Editing a nanobody against ribosomal protein uL22

The target is large ribosomal subunit protein uL22 from Mycoplasma mobile.

Target sequence: MESRATVKVQRISARKARLVADLIRYKSANDALSILYNTNKKASALFIKLLNSAVANAINNHGMNNEKLVVEKVLVNEGPTLKRFQPRSQGRAYSIFKRTSHLEIVLKEK

Starting nanobody, numbered sequentially rather than by an antibody scheme: QVQLVESGGGLVQAEGSLRLSCLVSGDLFSEGLLGWYRQAPGKQREFVARIFGEYMIKYADSVRGRFTISKDNSKKTLYLQMGSLQPEDTAVYYCRLQNFGVYWGQGTQVTVSS

The predicted pose of the binder on its target:
């Protein structure tokens, strides 16, 4: 029995997101939360929100015990690359490409 | 900016109950990791309980089954319902909020007499 939460098109590269994902994989939900709050990275804030959503789903939709939840999977998939224009002096702009990622947490009751 | 104000402490007989409240001013309440810590005389401050969101709750082993942490987002208030109190629970109880910085309240004294 599993609980999932997914967010798409987050403004973070897959490489950077995977570094944080590796820290929390296979941890209890409570340990993962502690790790994320003590990791001062942009991806940490994204995973905190995602973890909260996955825990809420586990409890509300599956009746799981919050003290038994374990992070079974943390999936990071590359999303679309977004084109942005950077203004410059003299009115000239140039293109900047921003990577995105799709993030997913899967919780399992141990 | 962010202030945490504890209330509800006092003197209570052993086996009694007490409810602590922590009012949080500012915008960080609903997204923060909220908790209770305590410090008895001559000891280091120790973890009691914490809550994130509605469901991620952890208790110290010494209080599990006797204390209940909860919160009310609309009132921006964190609670600690303490039951089956023992003299060993005597301490100054502190409210804590973490969001990547750490904020502490001033503390409220709980004294459990035998």
């Amino acid at each position: 029995m599993e609980s999932r939460a997914t967010v798409k098109v987050q403004r973070i590269s897959a490489r950077k997101a995977r570094l944080v994902a590796d820290l929390i994989r296979y941890k209890s939900a409570n340990d993962a939360l502690s790790i994320l709050y003590n990791t001062n990275k942009k991806a940490s804030a994204l995973f905190i929100k995602l973890l909260n959503s996955a825990v809420a789903n586990a409890i509300n939709n599956h009746g799981m015990n919050n003290e038994k939840l374990v992070v079974e999977k943390v999936l990071v998939n590359e999303g679309p690359t977004l084109k942005r224009f950077q203004p410059r002096s003299q009115g000239r702009a140039y293109s900047i490409f921003k990577r995105t990622s799709h993030l997913e947490i899967v919780l399992k009751e141990k | 900016q962010v202030q945490l104000v504890e209330s509800g402490g006092g003197l209570v007989q052993a086996e009694g109950s007490l409810r602590l409240s922590c009012l949080v001013s500012g915008d960080l309440f609903s997204e923060g990791l909220l908790g209770w810590y305590r410090q008895a005389p001559g000891k280091q401050r120790e973890f009691v309980a914490r809550i994130f969101g509605e469901y991620m709750i952890k208790y110290a082993d010494s209080v599990r089954g006797r204390f209940t942490i909860s919160k009310d987002n609309s009132k921006k208030t964190l609670y600690l319902q303490m039951g089956s109190l023992q003299p060993e629970d005597t301490a100054v109880y502190y409210c804590r909020l973490q969001n990547f910085g750490v904020y502490w309240g001033q503390g409220t004294q709980v004294t459990v007499s035998s």

Every structure and binding effect described here is a computed prediction, and none is measured.

Problem: Binder R50, in CDR2, hydrogen-bonds to target S34 and the backbone of N30, while N99, in CDR3, grazes target Y37. Does R50K/N99D leave predicted affinity intact?

Solution: No, predicted affinity drops, and the mutant cannot be placed reliably on the target. Lysine may fail to reproduce arginine's hydrogen bonds, or the new negative charge may be unwelcome; the two edits cannot be separated.

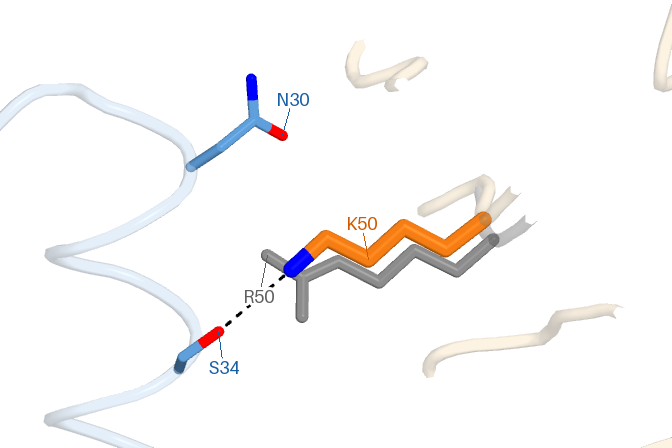
R50K beside target N30 and S34, with the old side chain gray, the new one orange and target residues blue. The close-ups each come from a single predicted structure, whose polar contacts are dashed; some don't hold up in repeat predictions, and the text doesn't count them.

Problem: Binder F52, in CDR2, rests against target L33, Y37, I48 and N52. Is predicted binding increased, decreased or unchanged by F52Y?

Solution: Essentially unchanged. Tyrosine meets the same residues, probably because it preserves the aromatic ring. We stay with the starting design.

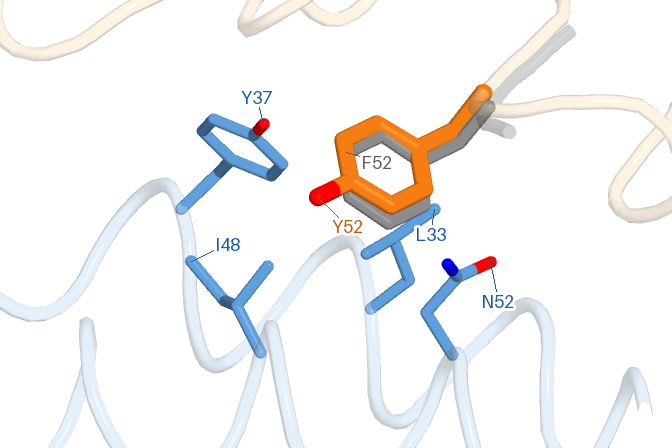
F52Y among target L33, Y37, I48 and N52.

Problem: Binder K58, in CDR2, only brushes target N30 and D31. What is the predicted effect of K58R on binding?

Solution: Neutral. Arginine settles against target N30 and forms a salt bridge with D31, but the cost of taking charges out of water may cancel the benefit. The edit is not kept.

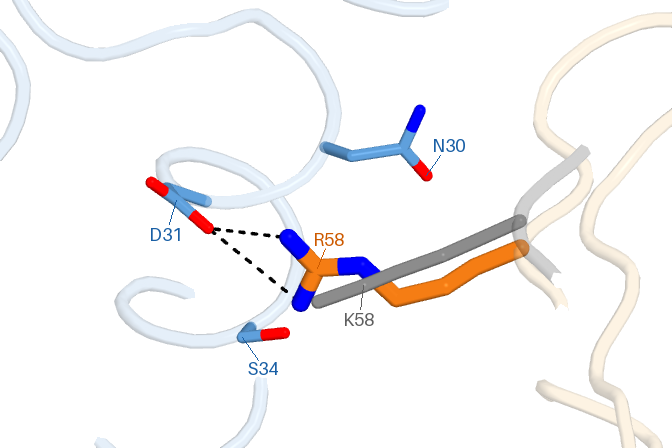
K58R near target N30, D31 and S34.

Problem: Binder K58 still skims target N30 and D31, as N99 does target Y37. Does K58Y/N99Y undermine the starting design's modelled binding?

Solution: No, it builds on it, and this mutant becomes the best design so far. Y58 lies against target A29, N30, N66 and E67 and hydrogen-bonds to N66, while Y99 remains marginal. Binder L33 also gains contact with target L33, and R50 trades its bond to the backbone of target N30 for one to the side chain. The contacts suggest that the broad ring at 58 helps, though neither edit is tested alone.

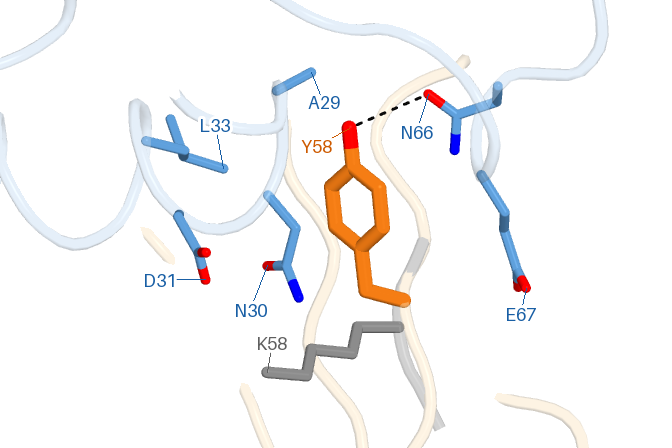
K58Y with target A29, N30, N66 and E67.

Problem: In this new background, binder F52 still sits against target L33, Y37, I48 and N52. Does predicted binding drop with F52Y?

Solution: No, it climbs, and Y52 joins the best design so far. Its partners are the same, and binder F100 loses contact with target A45, so the contacts do not explain the gain. Notice that an edit can fare differently once other positions change.

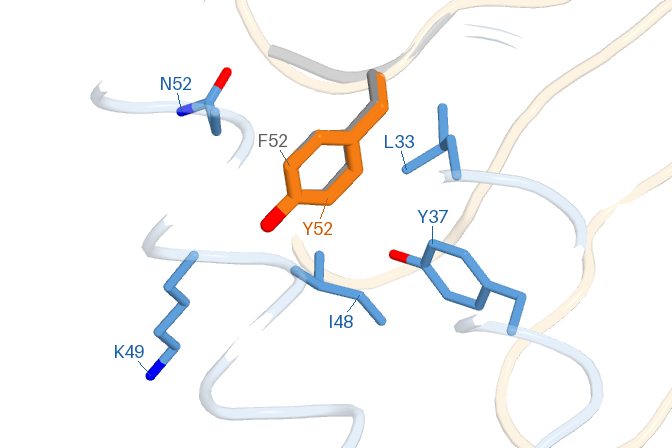
F52Y surrounded by target L33, Y37, I48, K49 and N52.

Problem: Binder M56, in CDR2, nestles among target helix residues L33, L51, N52 and V55. Does M56T leave predicted affinity intact?

Solution: No, predicted affinity falls sharply, and no dependable binding arrangement emerges. Threonine is short, branched and polar, and probably cannot fill this largely hydrophobic pocket.

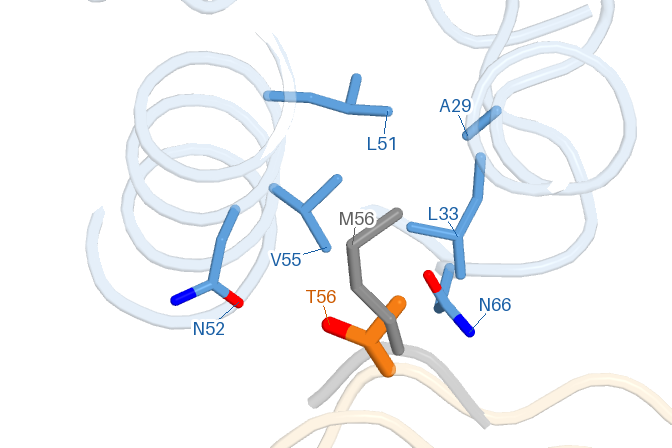
M56T laid onto the earlier design's pose, near target L33, L51, N52 and V55.

Problem: Binder Y52 covers target L33, Y37, I48 and N52, while F100, in CDR3, lightly touches target T39 and S44. Is predicted binding increased, decreased or unchanged by Y52G/F100Y?

Solution: About unchanged, and neither edit is kept. G52 hardly reaches target L33 and Y37, but Y100 lies against target Y37, T39 and N40, with a backbone-to-backbone hydrogen bond to Y37. Elsewhere the binder gains contacts with target S34 and E67 and loses hydrogen bonds to Y37. The gains may offset the missing ring.

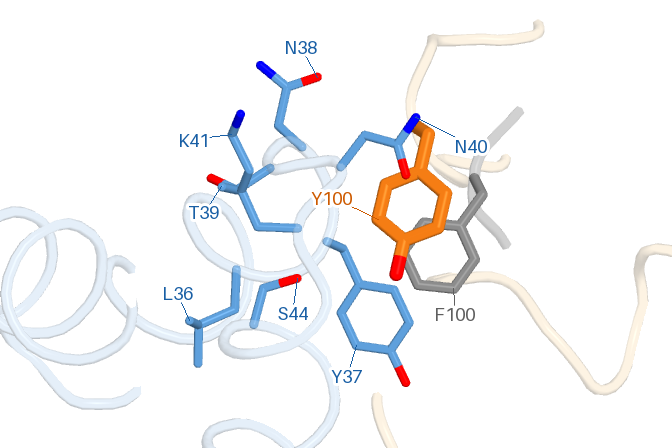
F100Y alongside target Y37, T39, N40 and S44.

Problem: Return to binder M56, lodged among target L33, L51, N52 and V55. What is the predicted effect of M56Y on binding?

Solution: Negative, and strongly so. The mutant finds no convincing position on the target. A rigid ring is probably too bulky for a space that accommodates flexible methionine.

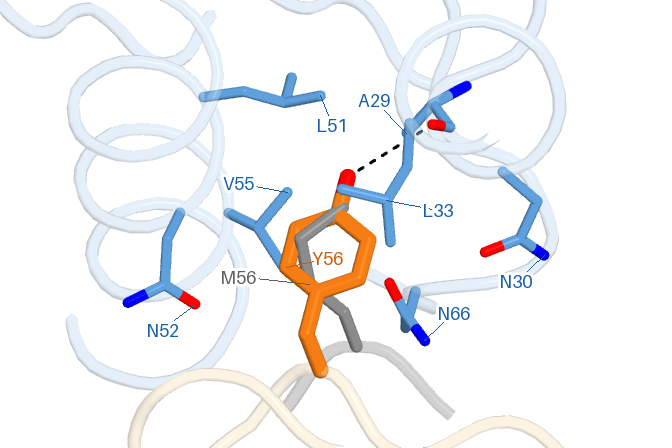
M56Y among target L33, L51, N52 and V55.

Problem: Binder Y59, in CDR2, makes only glancing contact with target E67. Does Y59V undermine the modelled binding of the best design so far?

Solution: No, it keeps pace, though it is not adopted. Valine likewise skims target E67, suggesting that this side chain contributes little. Binder F100 gains packing against target S44, while framework residue R64 loses its packing against target E67.

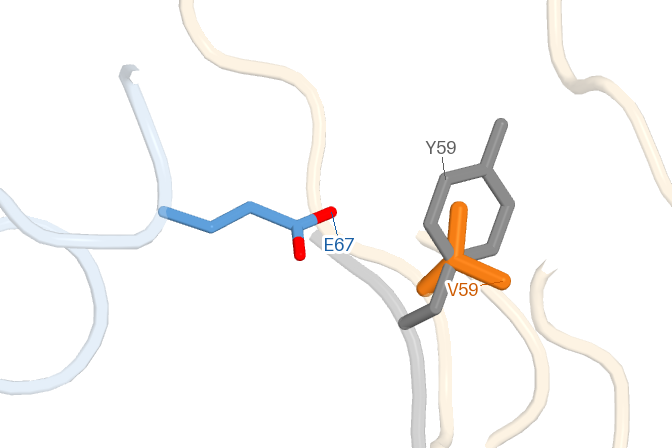
Y59V next to target E67.

Problem: M56L puts another hydrophobic side chain where the binder's methionine meets target L33, L51, N52 and V55. Does predicted binding drop?

Solution: Yes, it drops. Leucine reaches the same residues, while binder R50 gains a bond to the backbone of target N30 and R64 loses packing against target E67. Hydrophobicity alone seems insufficient: a branched chain may fit less snugly than an unbranched one.

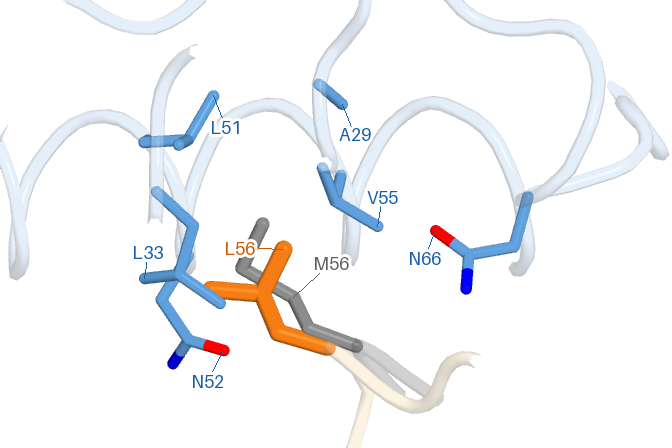
M56L with target L33, L51, N52 and V55.

Problem: Methionine therefore remains at binder position 56, against target L33, L51, N52 and V55. Does M56R leave predicted affinity intact?

Solution: No, predicted affinity drops steeply, and the modelled complex becomes uncertain. Arginine is long and flexible, but would probably bury a charge among nonpolar side chains.

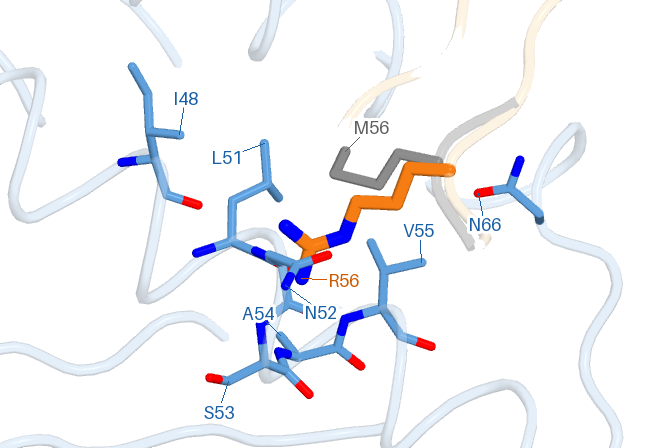
M56R laid onto the earlier design's pose, near target I48, L51, N52 and V55.

Problem: In the best design so far, binder R50 makes only faint contact with target N30 and S34. Is predicted binding increased, decreased or unchanged by R50A?

Solution: Greatly decreased, with no trustworthy placement of the binder. Such faint contacts do not explain so large a loss. Arginine's hydrogen bonds in related designs suggest that its polar reach matters, and it may also support the binder's own structure.

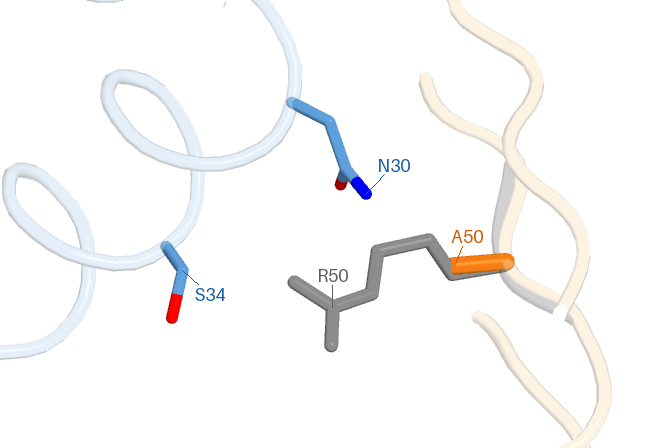
R50A laid onto the earlier design's pose, beside target N30 and S34.

Problem: Binder Y55, in CDR2, leans on target A56, I59 and N60, hydrogen-bonds to N60, and bonds through its own backbone to target N66. What is the predicted effect of Y55D on binding?

Solution: Negative, by a wide margin. No reliable complex is predicted. Aspartate likely gives up the ring's packing and brings a charge to a partly hydrophobic helix surface.

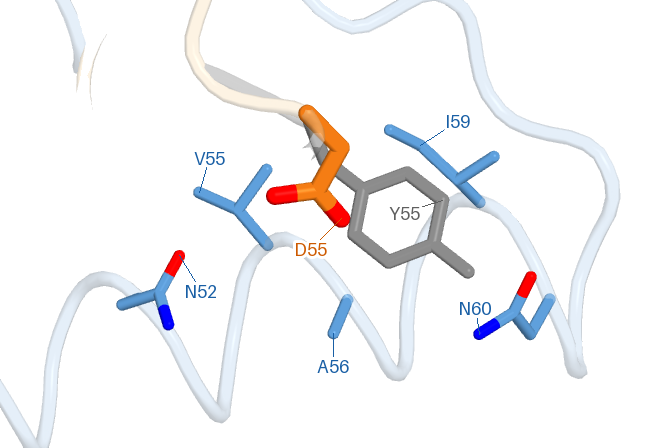
Y55D laid onto the earlier design's pose, by target A56, I59 and N60.

Problem: Binder V102, in CDR3, has no consistent contact with the target. Does V102S undermine the modelled binding of the best design so far?

Solution: No, it improves on it, and S102 is carried forward. Serine only grazes target N38, but binder Q98 gains hydrogen bonds to the side chain and backbone of target S34, which binder L33 now also touches. Q98 loses its bond to the backbone of target Y37, and Y55 its packing against target N60. The benefit may be indirect, through a resettling of CDR3.

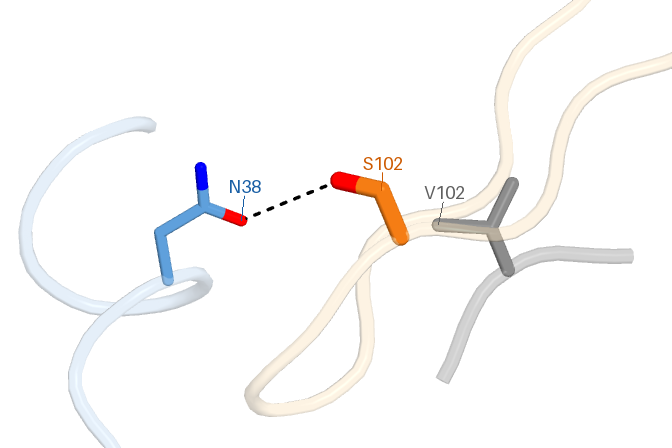
V102S near target N38.

Problem: Binder M56 contacts target L33, L51, N52 and V55, and G101, in CDR3, shares a backbone-to-backbone hydrogen bond with target Y37. Does predicted binding drop with M56I/G101N?

Solution: Yes, it drops a long way. I56 retains only target V55, and N101 merely brushes target Y37 and N38. Binder Y55 and Y58 lose their bonds to target N66, although Y58 gains contact with E67, and Y52 trades packing against target I48 for a bond to N52. Isoleucine may fit poorly, or the loop may need glycine's flexibility; either edit or both could be responsible.

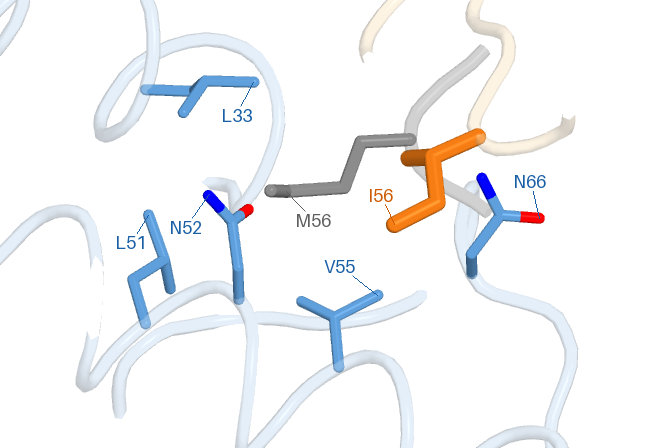
M56I among target L33, L51, N52, V55 and N66.

Problem: Binder G32, in CDR1, just reaches target Y37, while Y58 rests against target A29, N30 and N66 and hydrogen-bonds to N66. Does G32D/Y58T leave predicted affinity intact?

Solution: No, predicted affinity falls heavily, and the binder's placement is unresolved. Threonine probably cannot span the surface that tyrosine covers, and aspartate may crowd target Y37, but their shares of the loss are unknown.

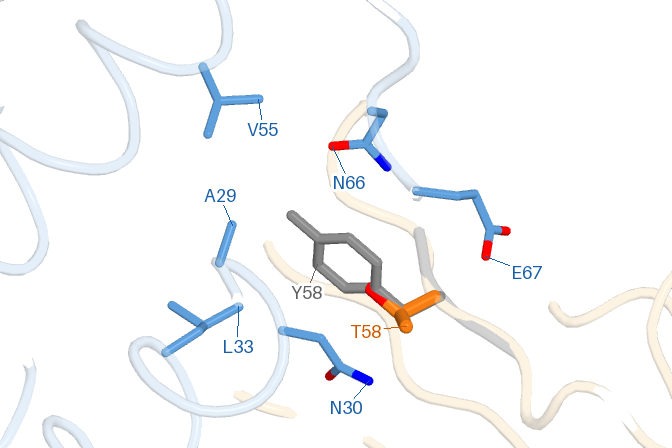
Y58T laid onto the earlier design's pose, near target A29, N30 and N66.

The best design overall carries F52Y/K58Y/N99Y/V102S. It is predicted to bind far better than the start, with a confidently modelled interface.

Final sequence: QVQLVESGGGLVQAEGSLRLSCLVSGDLFSEGLLGWYRQAPGKQREFVARIYGEYMIYYADSVRGRFTISKDNSKKTLYLQMGSLQPEDTAVYYCRLQYFGSYWGQGTQVTVSS

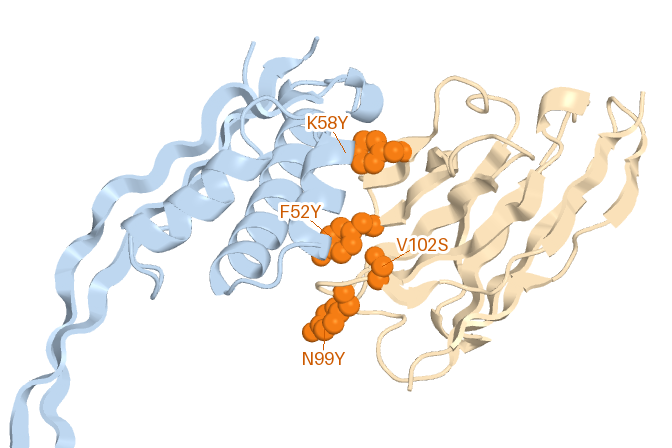
The final complex, with the target pale blue, the binder pale orange and the side chains that differ from the start as orange spheres.

So what does this target want from a binder? Along its helices, the predictions favor a CDR2 with slender, hydrophobic methionine at 56, amid target L33, L51, N52 and V55. They favor tyrosines at 55 and 58, which combine packing with hydrogen bonds to target N60 and N66 respectively, and arginine at 50, reaching target N30 and S34. Tyrosine suits 52 in the improved background, although glycine is tolerated there alongside F100Y. Framework R64 adds a salt bridge to target E67.

Around target Y37, the favored design packs binder L33, Q98 and F100 and offers backbone hydrogen bonds from E31, F100 and G101, with small, polar serine nearby at 102. The predictions argue against branched, aromatic or charged replacements at binder position 56, aspartate at 55 and cutting back the arginine at 50, and they show no clear reward for a salt bridge from 58 to target D31.